Scientist: What is the target?

Colleague: It is ArsD, the arsenical resistance operon trans-acting repressor from a Bacteroidota bacterium, possibly just one domain of it. The site spans a helical stretch from proline 51 to asparagine 67 and the loops on either side.

Scientist: The target sequence is MKLELFEPSLCCDSGVCGPEPDKVLIDLQNTIQLLKKAGVETKRYAINQAPLVFVQNVVVRDFIKANGPGKLPLAVLDNKIIKTGDYPTVDELKALIPELNE

The starting binder, a nanobody numbered sequentially along its chain, is QVQLQESGGGLVQAGGSLRLSCAASGSVSSIWGFDWDRQAPGKQRELVATILSRGETNYADSVKGRFTISRDNAKNTVYLQMNSLKPEDTAVYYCNAWLFLSGGDGETYWGQGTQVTVSS

Backbone model:
């Protein structure tokens, strides 16, 4: 079971992007730790850093070509889009991944 | 706005080669990437190769080692060199270009397609 996060361009060289990067980072890191403990592989891809990954995945490629990068991030679980426009919450992931409920 | 014109298709015997061209005009500096797709009769369109404006390339497993995507920036043209052609490569080949707009929306342009027929 693999969760892939396809993310917008996150940062310029100044290192500050978006309104509250520390809170989003903490929430995401906590989520990733829970997934790791449950044996779920997690990968993160930013469109400015790994653009080829966005075209190699047909589901992601079709989404981006239809909707543009403004609808990122995408959460993809086992090649199925489970959330668009925001990161999945722990509760949303628990509904989809029974191992998280231990 | 971007216009795309494909050329170079035709009938070729198995084991032969063809080079497809896709000439781009219009707002070509805005293009983020080019794809070659193909569609055989009764089948879904499939990705064949990608070249990003940064220069990175990607290929479908079915064509790796036989096809090469490249670009000539001076001519605003993308090429698909197809070697060791097989009957299963028979399809209409489409060039497409895609851009990301400042508002975050995506925009894609397609050529009319060029027929490639590989006979035994």
């Amino acid at each position: 079971m693999k969760l892939e996060l396809f993310e917008p361009s996150l940062c310029c060289d100044s290192g500050v992007c978006g309104p509250e990067p520390d809170k989003v980072l903490i929430d995401l890191q906590n989520t990733i730790q829970l997934l790791k403990k449950a044996g779920v592989e997690t990968k993160r891809y930013a469109i400015n850093q790994a653009p080829l990954v966005f075209v190699q995945n047909v589901v992601v490629r079709d989404f981006i070509k239809a909707n543009g990068p403004g609808k990122l991030p995408l959460a993809v679980l086992d090649n199925k889009i489970i959330k668009t426009g925001d990161y999945p919450t722990v509760d949303e992931l628990k509904a989809l991944i029974p191992e998280l409920n231990e | 706005q971007v216009q795309l014109q494909e050329s170079g298709g035709g009938l070729v015997q198995a084991g032969g080669s063809l080079r497809l061209s896709c000439a781009a005009s219009g707002s070509v500096s805005s293009i983020w990437g080019f794809d070659w797709d193909r569609q055989a009769p009764g089948k879904q369109r499939e990705l064949v190769a990608t070249i990003l404006s940064r220069g990175e390339t990607n290929y479908a497993d079915s064509v790796k080692g036989r096809f090469t995507i490249s670009r000539d920036n001076a001519k605003n043209t993308v090429y698909l060199q197809m070697n060791s052609l097989k009957p299963e490569d028979t399809a209409v080949y489409y060039c497409n270009a895609w851009l990301f707009l400042s508002g975050g929306d995506g925009e894609t342009y397609w050529g009319q397609g060029t027929q490639v027929t590989v006979s035994s």

How do they meet?

Colleague: The binder's W32, T50, L52, W98 and F100 cover a hydrophobic surface made of the target's I47, P51, L52, V55, I64 and P69. The binder's D35 and D37 face the target's positively charged R61 and K65. All structures and effects on binding here are a model's predictions, with no assay behind them.

Scientist: What does the first round, F34M+N58Y+D105E, do?

Colleague: Predicted affinity rises, and this becomes the current lead. In CDR2, N58 hydrogen-bonded to the target's Q56, whereas tyrosine gives up that bond and lies against both Q56 and V55. Residue 34 has no steady target contact, and residue 105 only grazes a target loop. The added hydrophobic contact may help, but the three changes share the credit.

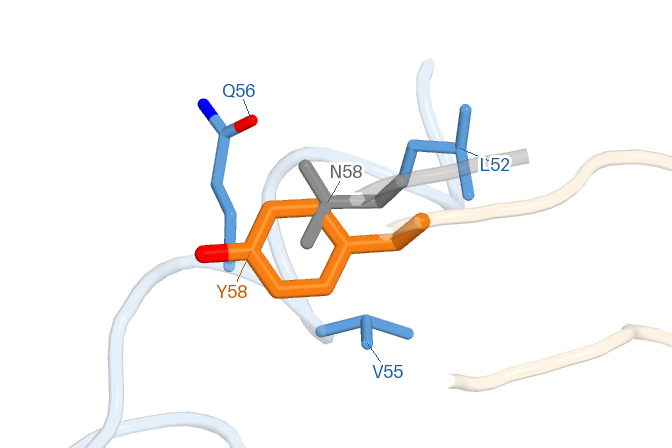
N58Y beside the target's L52, V55 and Q56, with the old side chain gray, the new one orange and target residues blue. Only one of the repeated predictions is pictured each time, with dashes for its possible hydrogen bonds; the text goes by what most predictions agree on, which may be fewer bonds.

Scientist: What about G104S+G106E+E107G+T108V, all in CDR3?

Colleague: The set is predicted to be tolerated, with no real gain, so the current lead stays. The pose shifts, and hydrogen bonds disappear between the binder's G104, T108 and N96 and the target's G70 and K65. In exchange, V108 rests on the target's I64 and K65, and K65 gains a salt bridge to the binder's D37 and contact with W110. Losses and gains seem to cancel.

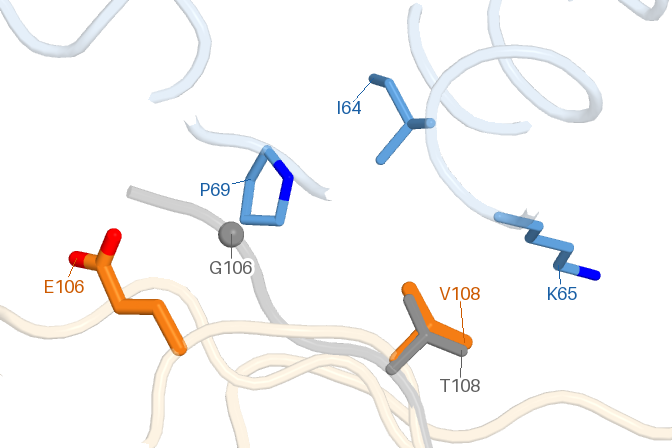
G106E and T108V near the target's I64, K65 and P69, with the old binder laid onto the new pose.

Scientist: And W32V alone?

Colleague: It is predicted to be severely damaging, and no reliable binding arrangement emerges. This CDR1 tryptophan lies against the target's I47 and P51. Valine is also hydrophobic, but probably far too short to cover the same surface. We keep the current lead.

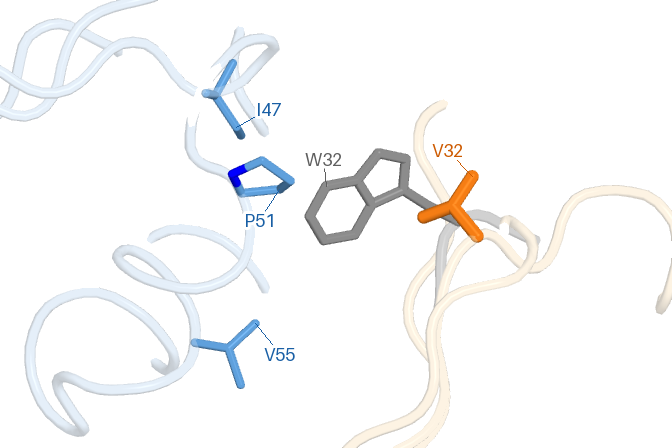
W32V with the target's I47, P51 and V55.

Scientist: How does E107H fare?

Colleague: Predicted affinity is essentially unchanged, and the change is not kept. The CDR3 glutamate only brushed the target's K65, and histidine makes no lasting contact. An acid near a lysine can look important, but this one apparently contributes little.

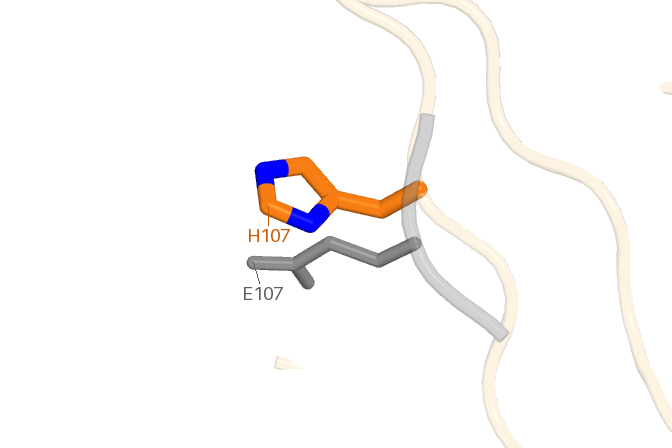
E107H, with no target residue close enough to be drawn.

Scientist: What happens with W32F+S53P+Y58F+E105D?

Colleague: That variant is predicted to bind worse and is set aside. F32 loses the target's I47 and only skims P51, while F58 keeps Q56 but loses V55. The binder's P53 and D105 have no steady contacts. Thinner hydrophobic coverage is a plausible cause, though proline could also strain CDR2.

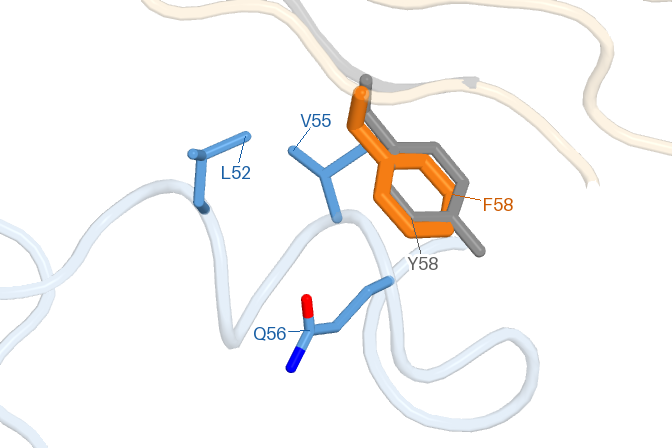
Y58F next to the target's L52, V55 and Q56.

Scientist: What does F100L do by itself?

Colleague: The modelled interface deteriorates, so phenylalanine stays. Its ring reached from CDR3 to the target's I64, G68 and P69, and leucine retains only P69. The pose shifts, breaking the hydrogen bonds from the binder's N96 to K65 and from G104 to G70. New contacts form around the target's K65, but apparently cannot make up for those losses.

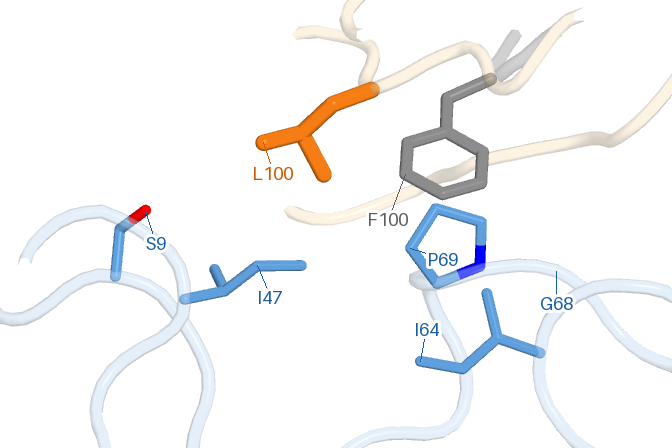
F100L among the target's S9, I47, I64, G68 and P69.

Scientist: How about D35W+R54L+E56Y+T108Q?

Colleague: Predicted affinity falls sharply, with no dependable pose, and the set is dropped. In the current lead, D35 forms a salt bridge with the target's K65, R54 and T108 hydrogen-bond to the backbone of N48 and K65, and E56 leans on L52. Tryptophan cannot make that salt bridge, nor leucine that hydrogen bond, but the blame cannot be divided.

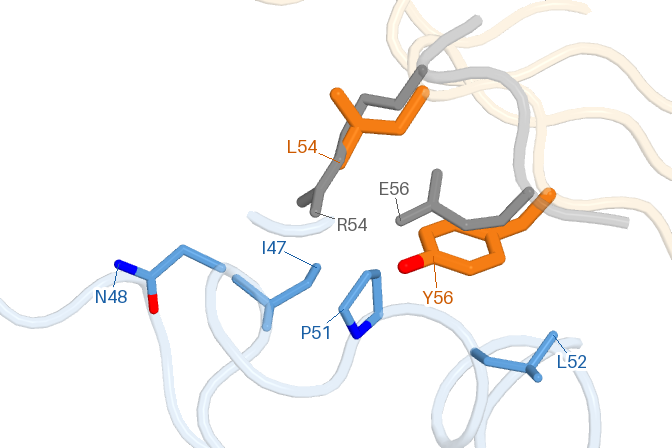
R54L and E56Y near the target's I47, N48, P51 and L52.

Scientist: What comes of V28T?

Colleague: It is computed to be favorable and joins the current lead. Neither residue at this CDR1 position makes steady contact with the target. Elsewhere, the binder's D35 and D37 regain the salt bridges to the target's R61 that the starting design had. Threonine may subtly reposition the loop, but that indirect effect is an inference.

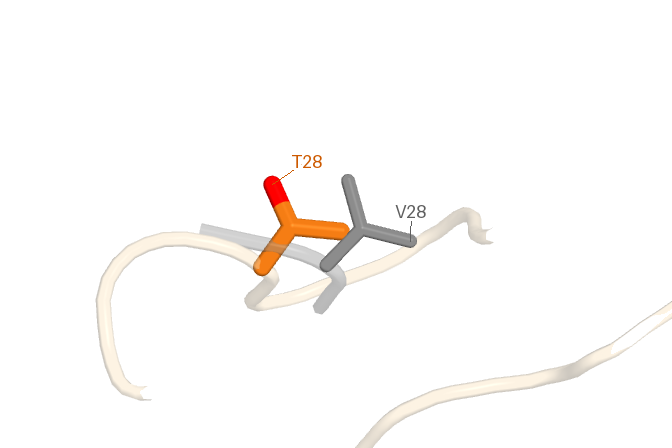
V28T, with no target residue near enough to appear.

Scientist: And L52I+E56I+W98Y?

Colleague: The combination is computed to be highly unfavorable, leaving no trustworthy pose, and is not carried forward. The binder's L52 sat on the target's P51 and L52, with E56 also against that leucine. W98 in CDR3 spanned the target's V55, R61, I64 and K65. Tyrosine is smaller and isoleucine branches closer to the backbone, so even these mild-looking changes could spoil a close fit.

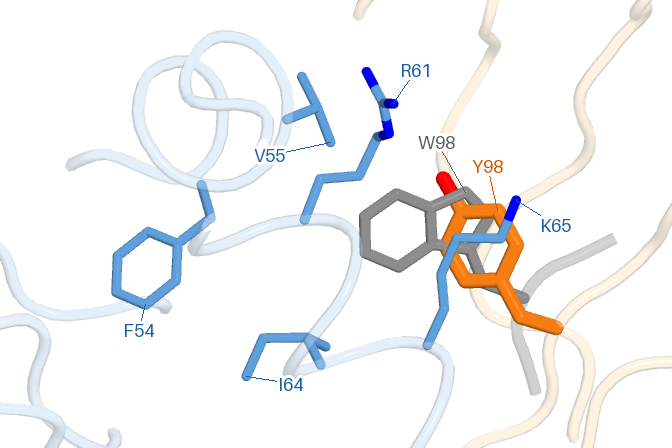
W98Y with the target's F54, V55, R61, I64 and K65.

Scientist: What about D35R+T50M+G104R?

Colleague: It is predicted to bind far worse, and the model cannot place it with confidence. The current lead stands. D35R puts a positive charge where aspartate paired with the target's R61 and K65, which should be repulsive. T50M adds length against the target's V55, and G104R alters the residue whose backbone bonds to G70. Any of them could contribute.

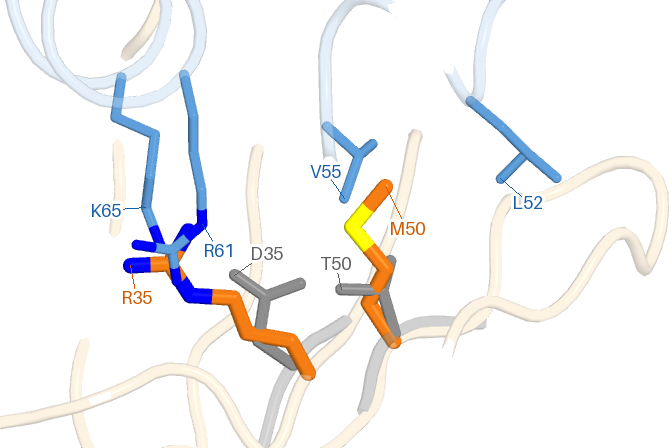
D35R and T50M near the target's L52, V55, R61 and K65, with the variant laid onto the earlier design's pose.

Scientist: What does G33A+Y58G+G103S+G106A give?

Colleague: The modelled interface improves, and all four enter the current lead. G58 only grazes the target's L52 and Q56, but the binder's framework L47 now reaches V55 and Q56, and the Y59 backbone hydrogen-bonds to Q56. Removing the ring may let this face settle closer. In CDR3, A106 lightly touches the target's I64, K65, G68 and P69, while T108 loses its hydrogen bond. A33 and S103 make no steady contact, and no single change can claim the gain.

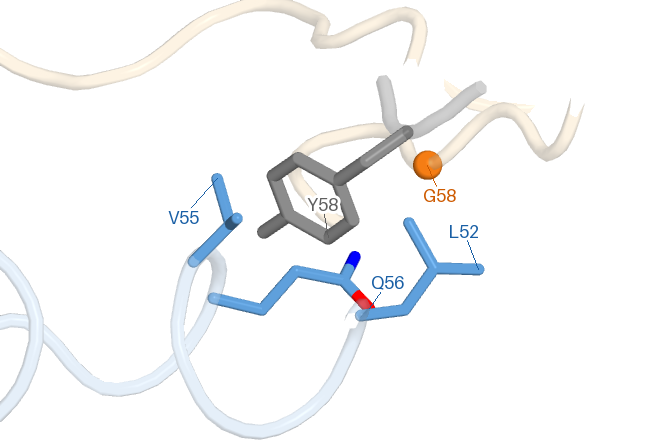
Y58G beside the target's L52, V55 and Q56.

Scientist: How does W32L+E56D+G58D+A106G turn out?

Colleague: Predicted affinity drops steeply, so none is adopted. L32 still meets the target's I47 and P51 but misses V55, which tryptophan reaches in the current lead. D56 largely lets go of the target's L52, and D58 and G106 make only glancing contacts. The pose shifts, costing both salt bridges to the target's R61 and the contact between the binder's L47 and V55. New contacts with K65 do not appear to compensate.

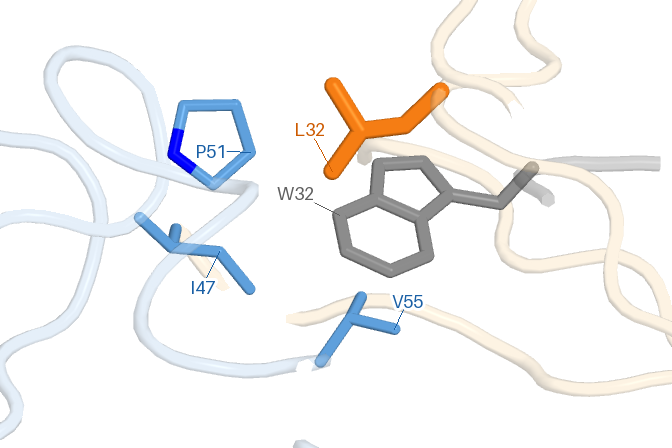
W32L against the target's I47, P51 and V55.

Scientist: What about R54Y+G58R+Y59K+W98A?

Colleague: The set is predicted to be very damaging, gives no credible pose and is discarded. Alanine removes the broad ring that lay across the target's V55, R61, I64 and K65. R54Y replaces the arginine that bonded to the target's N48 backbone, and G58R and Y59K add positive charge beside Q56. Losing tryptophan is a likely cause, though it is not isolated.

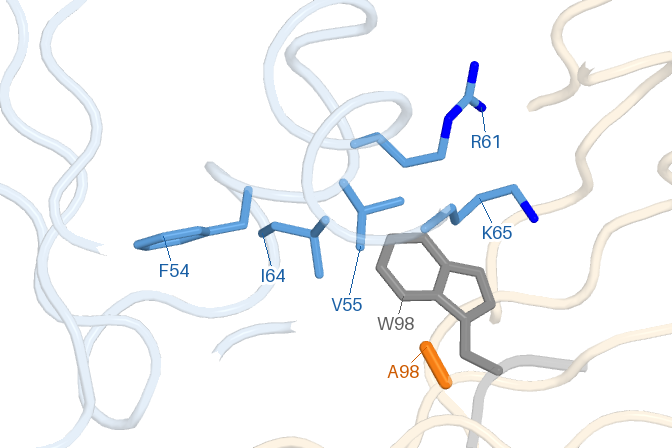
W98A with the target's F54, V55, R61, I64 and K65.

Scientist: And F100I alone?

Colleague: The modelled interface deteriorates badly, and F100 remains. Isoleucine holds the target's P69 but loses I47 and I64. Farther away, the binder's L47 and Y59 lose their contacts around the target's Q56. Leucine also kept only P69, suggesting that this position needs the reach of the aromatic ring as well as hydrophobicity.

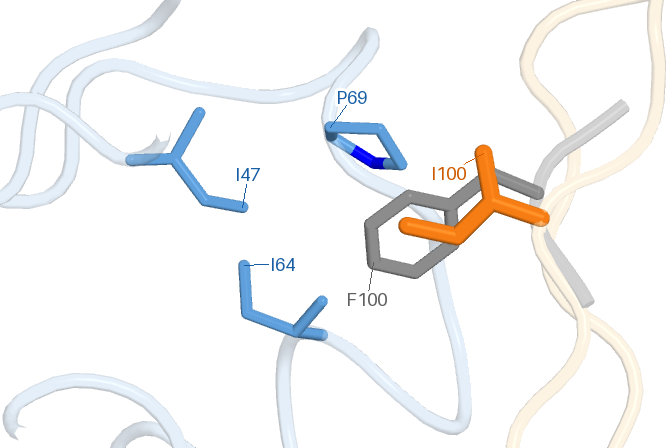
F100I with the target's I47, I64 and P69.

Scientist: What happens with D35N+N96Q+A106L?

Colleague: It is computed to be strongly unfavorable, with no convincing pose, so we keep the current lead. Asparagine resembles D35 in shape but lacks the charge that paired with the target's R61 and K65. Glutamine lengthens the side chain that hydrogen-bonded to K65, and leucine adds bulk nearby. All three could disturb the fit around that lysine.

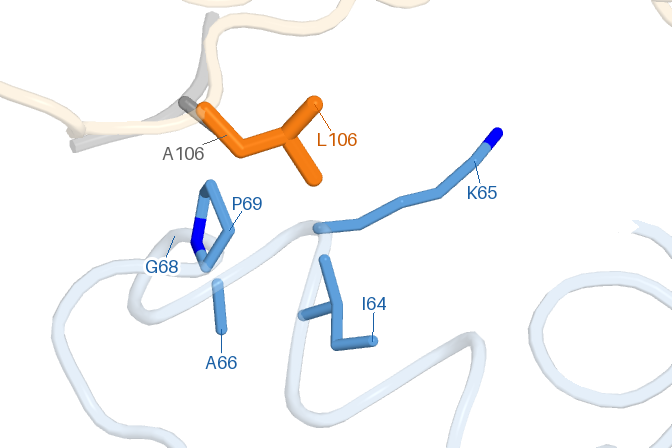
A106L near the target's I64, K65, A66, G68 and P69, with the variant laid onto the earlier design's pose.

Scientist: What does G104R do on its own?

Colleague: It is predicted to bind much worse and is not kept. Arginine rests against the target's G70, but the backbone-to-backbone hydrogen bond is gone, as are the binder's L47 and Y59 contacts with Q56. Serine also lost that bond, in a set that was tolerated, so the bond alone may not explain this. Arginine's bulk or charge probably matters too.

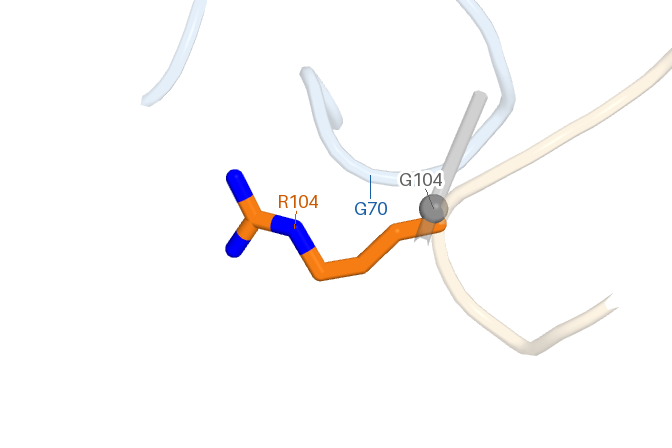
G104R next to the target's G70.

Scientist: And W32L+D35Q+E56W+T108W?

Colleague: Predicted affinity falls a long way, and no reliable pose is found, so the current lead holds. The set shrinks the tryptophan covering the target's I47, P51 and V55, removes the charge facing R61 and K65, and puts large rings beside L52 and K65. Their separate effects cannot be told apart.

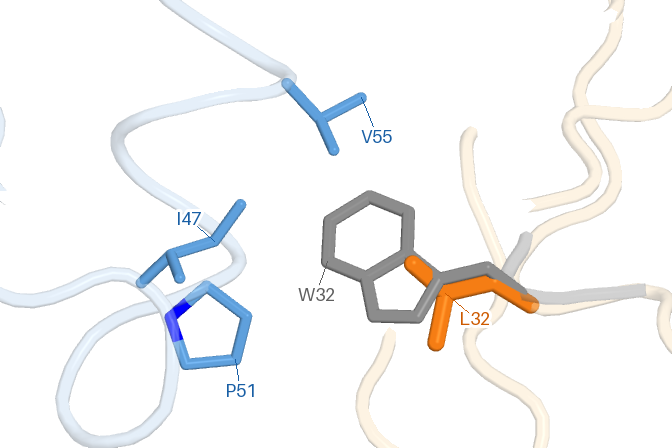
W32L near the target's I47, P51 and V55, with the variant laid onto the earlier design's pose.

Scientist: Which design is best overall?

Colleague: The current lead, which differs from the start by V28T+G33A+F34M+N58G+G103S+D105E+G106A. It is predicted to bind far better than the starting design, with moderate confidence in the modelled interface.

Its sequence is QVQLQESGGGLVQAGGSLRLSCAASGSTSSIWAMDWDRQAPGKQRELVATILSRGETGYADSVKGRFTISRDNAKNTVYLQMNSLKPEDTAVYYCNAWLFLSSGEAETYWGQGTQVTVSS

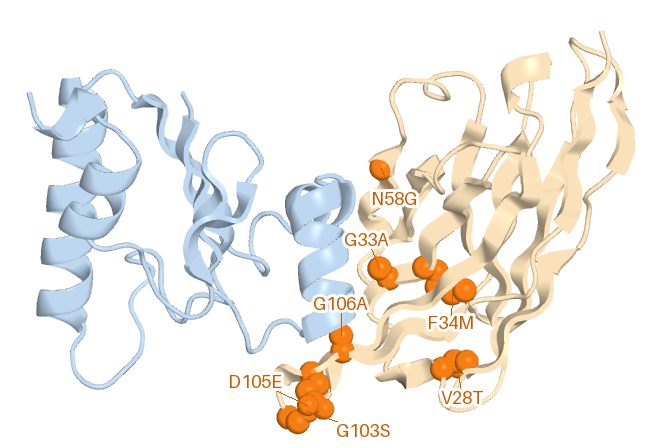
The whole final complex, with the target pale blue, the binder pale orange and side chains that differ from the start as orange spheres.

Scientist: So what does this target want from a binder?

Colleague: The predictions favor large aromatic side chains over its hydrophobic surface: W32 on the target's I47, P51 and V55, and F100 on I47, I64 and P69. Single changes support both. They also favor keeping W98 across the helical face, and D35, D37 and N96 as acidic and polar partners for the target's R61 and K65. In CDR2, T50, L52, R54 and E56 complete the contact. That evidence is less direct, because these residues changed only in groups or, for D37, never.

The predicted gains came from changes at the margins, with that core intact. Glycine suits binder position 104, and glycine at 58 accompanies added contacts around the target's Q56. The predictions argue against shrinking the aromatic residues, placing arginine at 104 and, more tentatively, neutralizing or reversing the charge at 35.